The target is D-beta-D-heptose 1-phosphate adenylyltransferase from the TACK group.

Target sequence: MVRRSRIILTTGVFDILHPGHIYLLRYAGRLKGKNGRLIVIIARDETVKRRKKRPPIFSEKERLILVRSLKFVDEAHLGYKPFSFRRVIKRFRPDAVVFGYDQDKIRSEFMEEAKREGWQVRVVKAPKMSSAKLNSSSKVLARIARLLSDKKLKLS

Starting minibinder sequence: SFDEFEEALARHIRLYRAVRRGDNSPEALRELAQSAEYALDEFPDLMIALWEADGGGSDDADDAFFN

A model of the two together, with the target as the first chain:
């Protein structure tokens, strides 16, 4: 099959957007190719509360708007209640599903179900957002530490 | 430059605070999301350093809820 219109799917809570989220979405977006699509499935509030033992900061509808506003995201949708890999795969029929570096448990659960159900979908683990520039100067790191102190005081 | 990074971050924080105070229209949420994306796109090394200094990876939305 020719790889021209790939559908790439990823999932997450995406509560307060941070560099890890943007890195994952950019990585997944690069896999879609020309005319492909990146589809993001947003975890429902109830699913987040059950798994994290606290509600998210932004509601699922707010998180949906935040993610839809990112340039690398072609579509974003709320997940199902109850939670269902099968319903998502049946609806969107992605060519690949991308999991973040720190999502090994859910990736393994997905891979087991995909094997059991015979789904023809590639499972991808995104690399860890790097590490590559940990050699920032101590002056830069001190300024960052000061910013964090000021930010936390002003945010609280 | 680091000063430009500080300006981008300050804008992001102002937008975040406005949304948290109740100015959460779709347009305000879009601006908030795009300000985060801008900061990472324009200052990737500084954003990563900030993220790591703030304890990055410890409280992210790493739960892969595939719903």
């Amino acid at each position: 099959m020719v790889r021209r219109s790939r559908i790439i799917l990823t999932t997450g809570v995406f509560d307060i957007l941070h560099p890890g989220h943007i890195y994952l979405l950019r990585y997944a977006g690069r896999l879609k190719g020309k005319n492909g699509r990146l589809i993001v499935i947003i975890a429902r509030d109830e699913t987040v509360k059950r798994r994290k033992k606290r509600p998210p900061i932004f509601s699922e509808k707010e998180r949906l708007i935040l993610v839809r506003s990112l340039k690398f995201v072609d579509e974003a949708h709320l997940g199902y209640k109850p939670f269902s890999f099968r319903r998502v795969i049946k609806r969107f029929r992605p060519d690949a599903v991308v999991f973040g570096y720190d999502q090994d448990k859910i990736r393994s659960e997905f891979m087991e179900e995909a094997k059991r159900e015979g789904w023809q979908v590639r499972v991808v683990k995104a690399p860890k957002m790097s590490s590559a520039k940990l050699n920032s100067s101590s002056k830069v790191l001190a300024r960052i530490a000061r910013l964090l102190s000021d930010k936390k005081l002003k945010l609280s | 430059s680091f000063d430009e990074f500080e300006e981008a971050l300050a804008r992001h924080i102002r937008l975040y605070r406005a949304v948290r105070r109740g100015d959460n229209s779709p347009e305000a949420l879009r601006e908030l999301a795009q300000s985060a994306e801008y900061a990472l796109d324009e200052f990737p090394d500084l954003m990563i350093a900030l993220w790591e200094a703030d304890g990055g990876g410890s409280d992210d939305a790493d739960d892969a809820f595939f719903n």

All structures and binding changes here are computed predictions, not measurements.

## Design 1: D62Y

Binder D62, in helix 4, lies against the target's similarly charged D102. How does D62Y affect predicted binding?

Result: Hardly at all. Y62 rests on target H18 instead, but removing the apparent repulsion brings no net benefit. The starting design stays.

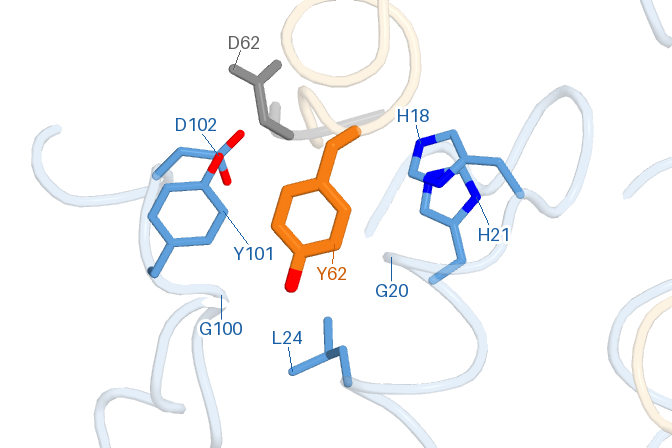
D62Y, with the old side chain gray, the new one orange, and target residues including H18 and D102 blue. Only one of the repeated predictions is pictured each time, with dashes for its possible hydrogen bonds; the description keeps to bonds found in a majority of the models.

## Design 2: D3E+R30K

Binder D3, in helix 1, forms a salt bridge with target R143, and R30, in helix 2, touches target S69. Gain, loss or no change from D3E+R30K?

Result: No predicted change, so neither is kept. Both contacts survive, probably because each mutation preserves its charge.

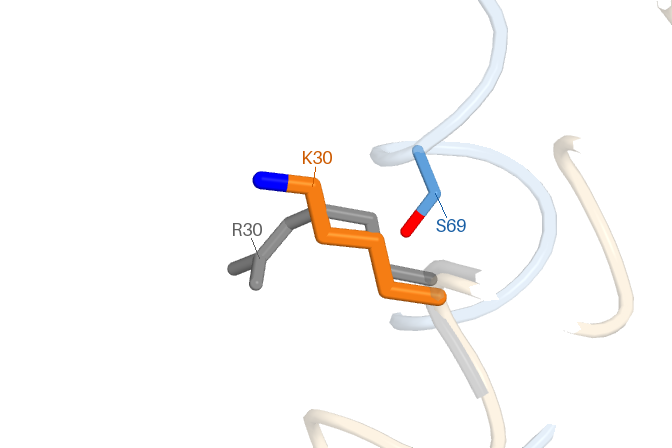
R30K beside target S69.

## Design 3: L29T+N67L

Binder L29, in helix 2, nestles against target E62, I65 and L66, while the binder's terminal N67 has no stable partner. Does L29T+N67L bind more tightly than the best design so far?

Result: No, it is predicted to bind far less tightly and cannot be placed reliably. Small, polar threonine may fill leucine's hydrophobic site poorly, though N67L could contribute.

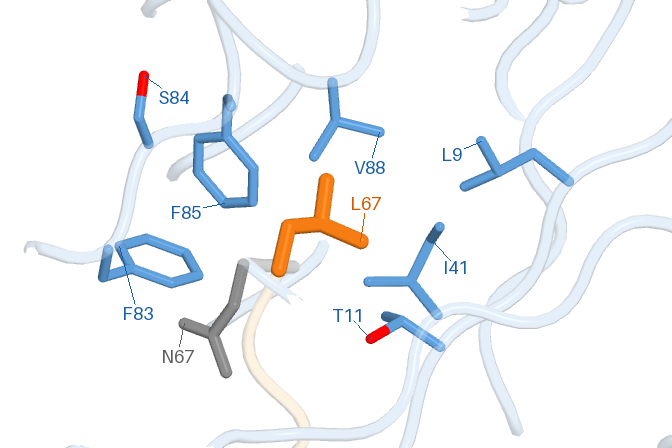
N67L, drawn with target F83, F85 and V88.

## Design 4: A61D+A64D

In binder helix 4, A61 grazes target H18, and A64 sits on target Q103 and I106. True or false: A61D+A64D would cost some binding.

Result: False; predicted binding is retained, without improving. D61 has no lasting contact, and D64 only brushes target K52, D102 and Q103, suggesting that the alanines contribute little.

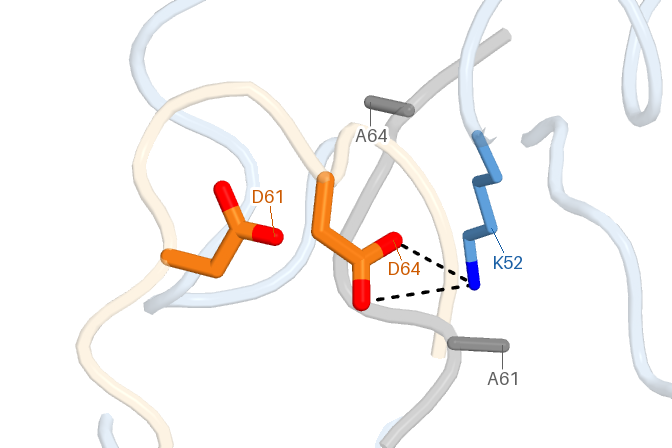
A61D+A64D with target K52, the old binder overlaid on the new pose.

## Design 5: M47Q+A64V

Binder M47, in helix 3, lightly touches target P19, and A64 meets target Q103 and I106. Does M47Q+A64V make a weaker binder?

Result: Yes, a much weaker one in the model, with no dependable bound arrangement. Added polarity at 47 or a branched side chain in helix 4 might be responsible, but there are no trustworthy contacts to tell.

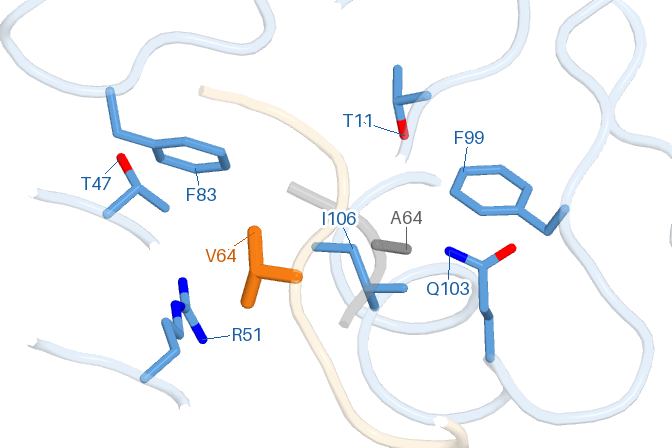
A64V, drawn with target Q103 and I106.

## Design 6: F66D

Binder F66, in helix 4, makes no consistent target contact. Is F66D likely to harm binding?

Result: No, it is predicted to be neutral and is not kept. D66 just reaches target K52, so this position seems to matter little in this pose.

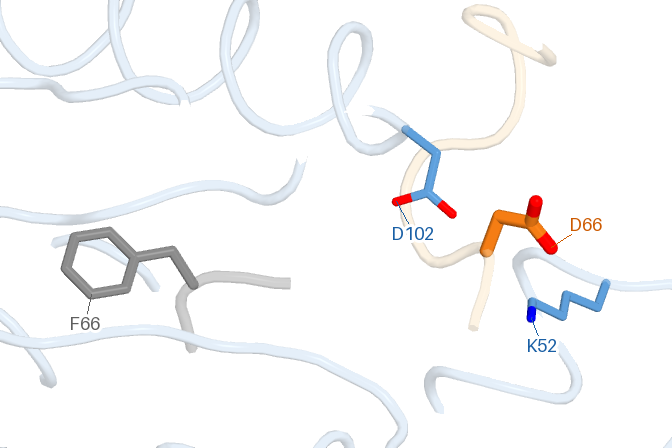
F66D with target K52 and D102, the old binder overlaid on the new pose.

## Design 7: A33I+D60Q

Binder A33, in helix 2, sits against target L66, and D60, in helix 4, skims target D102. How is binding affected by A33I+D60Q?

Result: Very negatively, in the prediction. No convincing pose emerges. Isoleucine may be too bulky for alanine's place, although the pair does not isolate that effect.

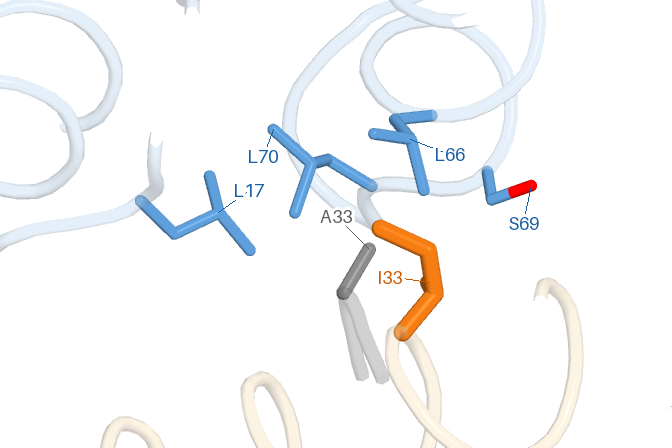
A33I with target L17, L66, S69 and L70.

## Design 8: A33W

Here only binder A33, with its small methyl group against target L66, changes. Gain, loss or no change from A33W?

Result: A large predicted loss, again without a reliable pose. Both larger residues tried here accompany severe losses, suggesting that helix 2 lies too close to the target to accept them.

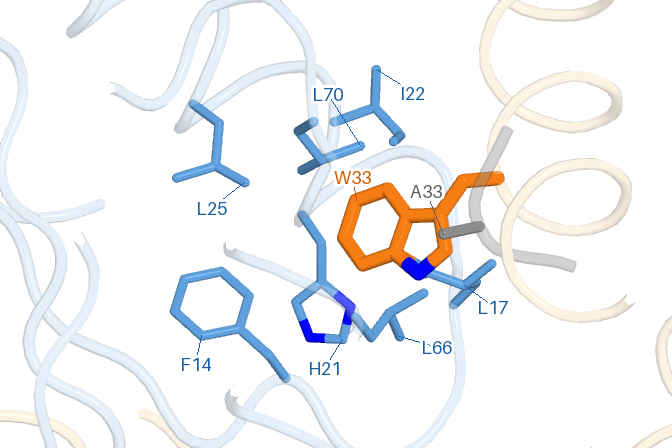
A33W with target L17, I22, L66 and L70.

## Design 9: F2E+Y16I

In binder helix 1, F2 contacts target V140, R143, I144 and L147, while Y16 contacts target I16, F58 and L155. Does F2E+Y16I bind more tightly than the best design so far?

Result: No, less tightly, as modelled. E2 trades hydrophobic packing for a salt bridge with target R143. The new isoleucine keeps target I16 and L155 but misses F58. Losing either aromatic ring could explain the decline.

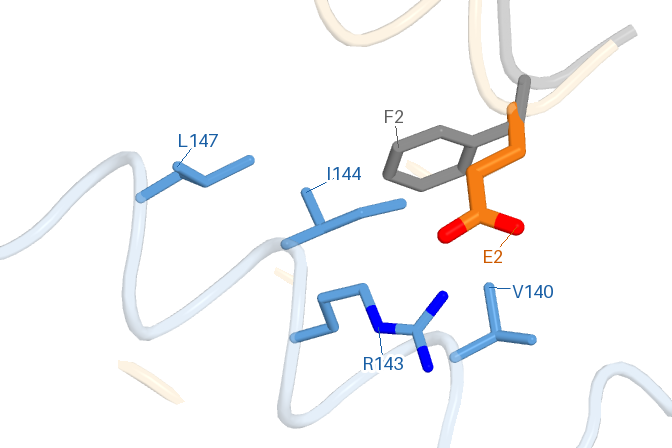
F2E with target V140, R143, I144 and L147.

## Design 10: R17Y+L32H

Binder R17, in helix 1, touches target K154, and L32, in helix 2, leans on target L66. True or false: R17Y+L32H would cost some binding.

Result: True, predicted binding falls. Y17 hydrogen-bonds to the backbone of target K154, and H32 still meets target L66, but packing elsewhere on target R51, F58 and I65 disappears. Polar histidine may suit this hydrophobic site less well, though either mutation could be responsible.

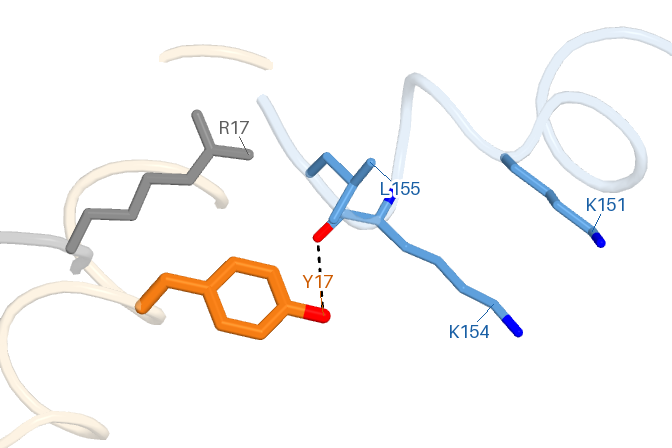
R17Y with target K151, K154 and L155.

## Design 11: F66L+N67Q

Neither F66 nor N67, at the binder's end, holds a steady target contact. Does F66L+N67Q weaken binding?

Result: No; predicted binding is stronger, in fact, and this becomes the best design so far. The pose shifts. Binder L66 packs against target L155, their backbones hydrogen-bond, and Q67 makes a backbone hydrogen bond with target S156. Binder R17 and R20 also gain bonds to the target backbone. Fastening the two chain ends together plausibly helps.

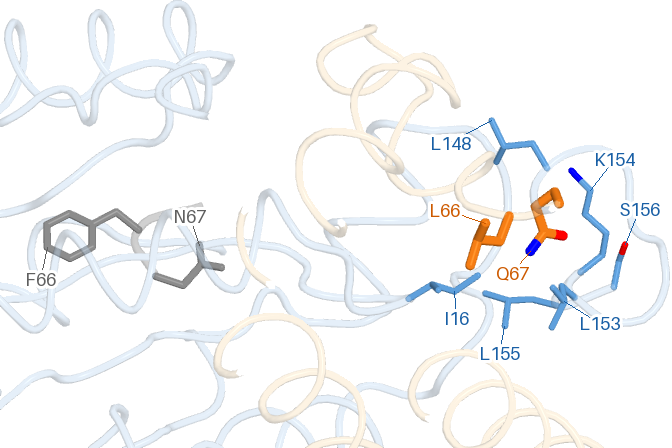
F66L+N67Q with target L155 and S156, the old binder overlaid on the new pose.

## Design 12: Q34S+L66W

Binder Q34, in helix 2, hydrogen-bonds to the backbone of target S69, while binder L66 holds target L155. Is Q34S+L66W likely to be harmful?

Result: Yes, it is predicted to harm binding. W66 spreads over target I16, H18, P19 and L155 and bonds to the backbone of target L17. However, S34 loses contact, and binder D62 and F65 let go of target H18. Those losses may outweigh the added packing.

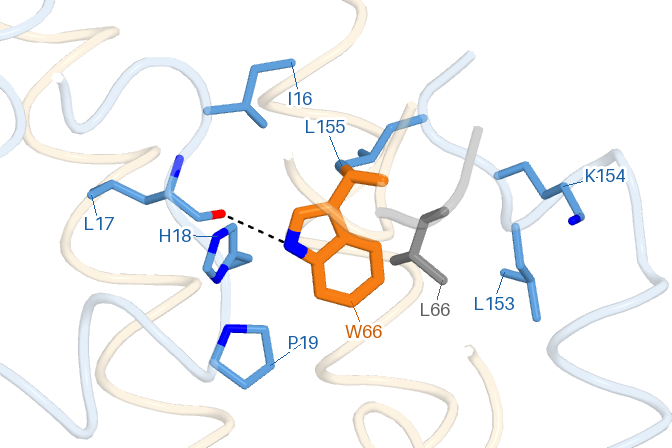
L66W with target I16, L17, H18, P19 and L155.

## Design 13: F2W+R30K

Binder F2 now lies on target R143, I144 and L147, and R30 on target S69. How does F2W+R30K affect predicted binding?

Result: Negatively. Both positions keep their partners, but binder D3, R20 and D62 lose polar contacts. R30K is tolerated in design 2, so suspicion falls on the bulkier tryptophan, without proof.

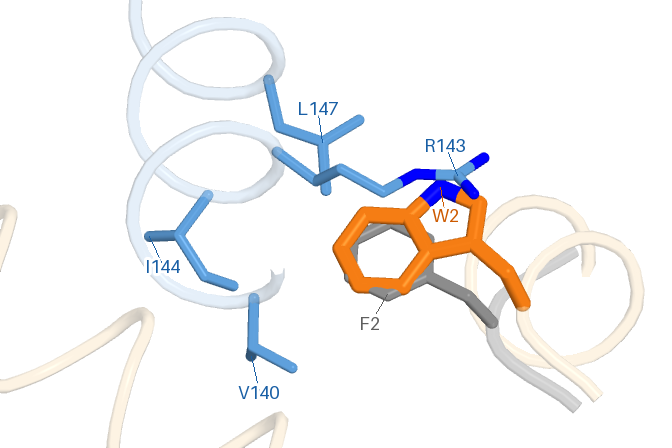
F2W with target V140, R143, I144 and L147.

## Design 14: L40M

Binder L40, in helix 2, rests on target I22. Gain, loss or no change from L40M?

Result: A predicted gain, and L40M is carried forward. M40 reaches target P19 as well as I22, while binder I48 and E52 pick up target S130. Methionine's longer, flexible side chain probably fits this hydrophobic surface better.

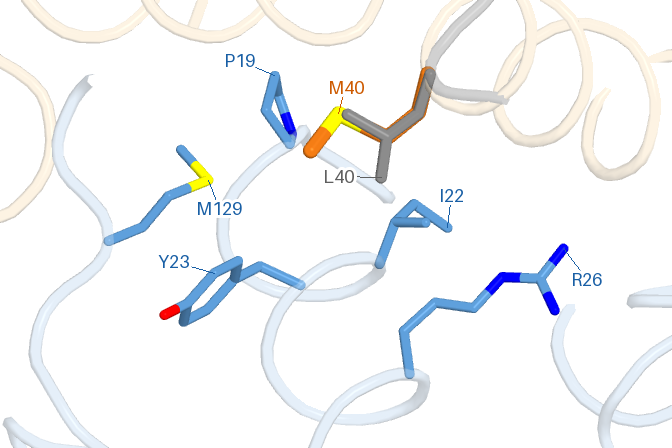
L40M with target P19, I22 and Y23.

## Design 15: F5L+D60N

Binder F5, in helix 1, packs against target L147, and D60 only grazes target K52 and R54. Does F5L+D60N bind more tightly than the best design so far?

Result: No, far less tightly, by prediction. The pose shifts, L5 has no stable partner, and N60 merely brushes target D102. Binder F2, D3 and Y16 also lose contacts. The smaller residue at 5 may loosen helix 1, though D60N cannot be excluded.

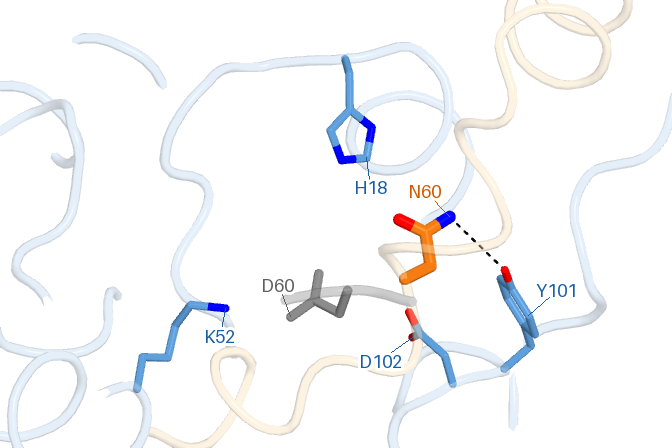
D60N with target H18, K52 and D102.

## Design 16: W51Y+A53S

In binder helix 3, W51 covers target H18, P19 and M129, while A53 just reaches target I144 and L148. True or false: W51Y+A53S would cost some binding.

Result: False; computed binding holds level, and neither is kept. Both positions retain their contacts, and Y51 adds a hydrogen bond to target H18. The pose shifts and binder F65 and L66 lose contacts, perhaps offsetting that bond.

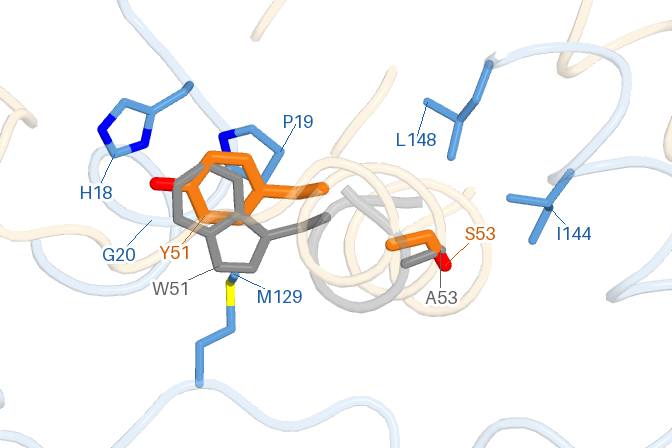
W51Y+A53S with target H18, P19, M129, I144 and L148.

## Design 17: D54I+D62Y

Binder D54, in helix 3, lies against target L148, and D62 now has no regular partner. Does D54I+D62Y make a weaker binder?

Result: Not weaker but stronger in the model, so both are carried forward. I54 offers target L148 a hydrophobic partner, and Y62 settles on target I16, H18 and P19. Replacing charges near nonpolar surfaces probably helps. D62Y alone is neutral in design 1, but its contacts differ there, so neither mutation earns sole credit.

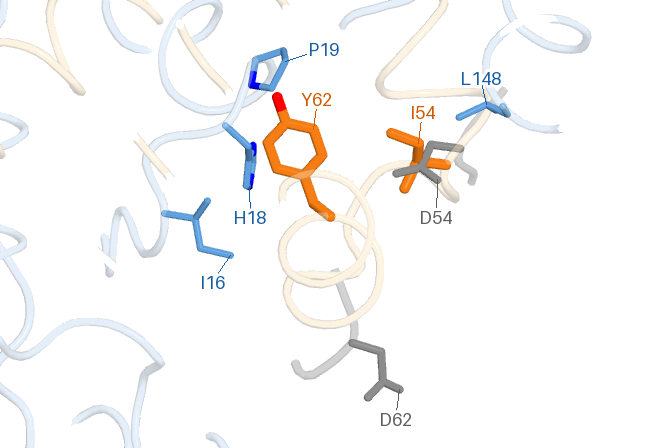
D54I+D62Y with target I16, H18, P19 and L148, the old binder overlaid on the new pose.

## Design 18: R30M

Binder R30 still touches target S69. Is R30M likely to harm binding?

Result: No, it is predicted to be neutral and is not kept. Methionine maintains the contact, as lysine does, suggesting that it needs no positive charge.

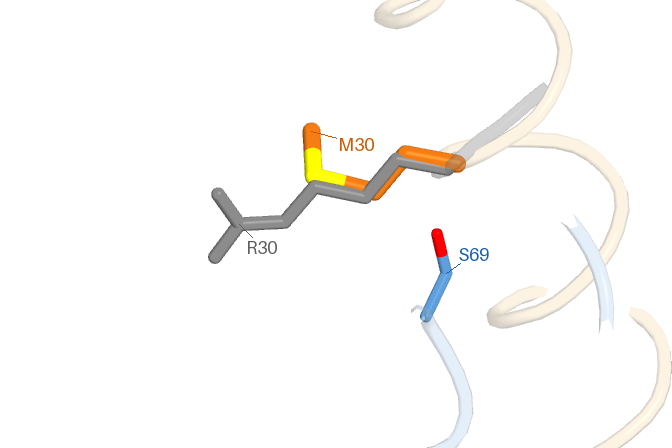
R30M beside target S69.

## What this target wants from a binder

Design 17 is the overall best. It carries L40M+D54I+D62Y+F66L+N67Q and ranks far above the start in predicted binding.

Final sequence: SFDEFEEALARHIRLYRAVRRGDNSPEALRELAQSAEYAMDEFPDLMIALWEAIGGGSDDAYDAFLQ

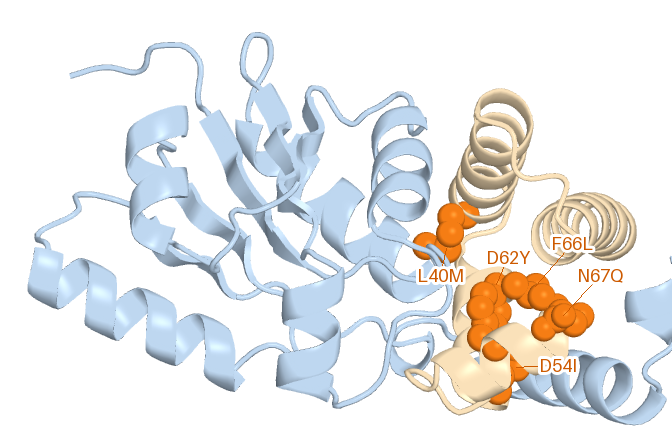
The final complex, with the target pale blue, the binder pale orange, and side chains that differ from the start as orange spheres.

In binder helix 2, the predictions favor a close hydrophobic fit: small alanine at 33 against target L66, and methionine at 40 against target P19, I22 and Y23. Single mutations support both choices. Paired mutations suggest keeping binder L29 and L32 against target L66, and aromatic F2, F5 and Y16 in helix 1 against target L147, I144 and F58, respectively.

In helices 3 and 4, the predictions accept tryptophan or tyrosine at 51. They favor I54 together with Y62, covering target L148 and the I16, H18 and P19 patch. The binder's L66 and Q67 are also favored as a pair, although their contacts with the target's tail do not persist in the final model. Binder E37 and D41 form salt bridges with target R26, but their importance is untested.

The predictions argue against bulk at 33 and, less certainly, against polar residues at 29 or 32, removing helix 1's aromatic rings, and tryptophan at 2 or 66. They favor side chains that fit their own site while preserving the contacts around them.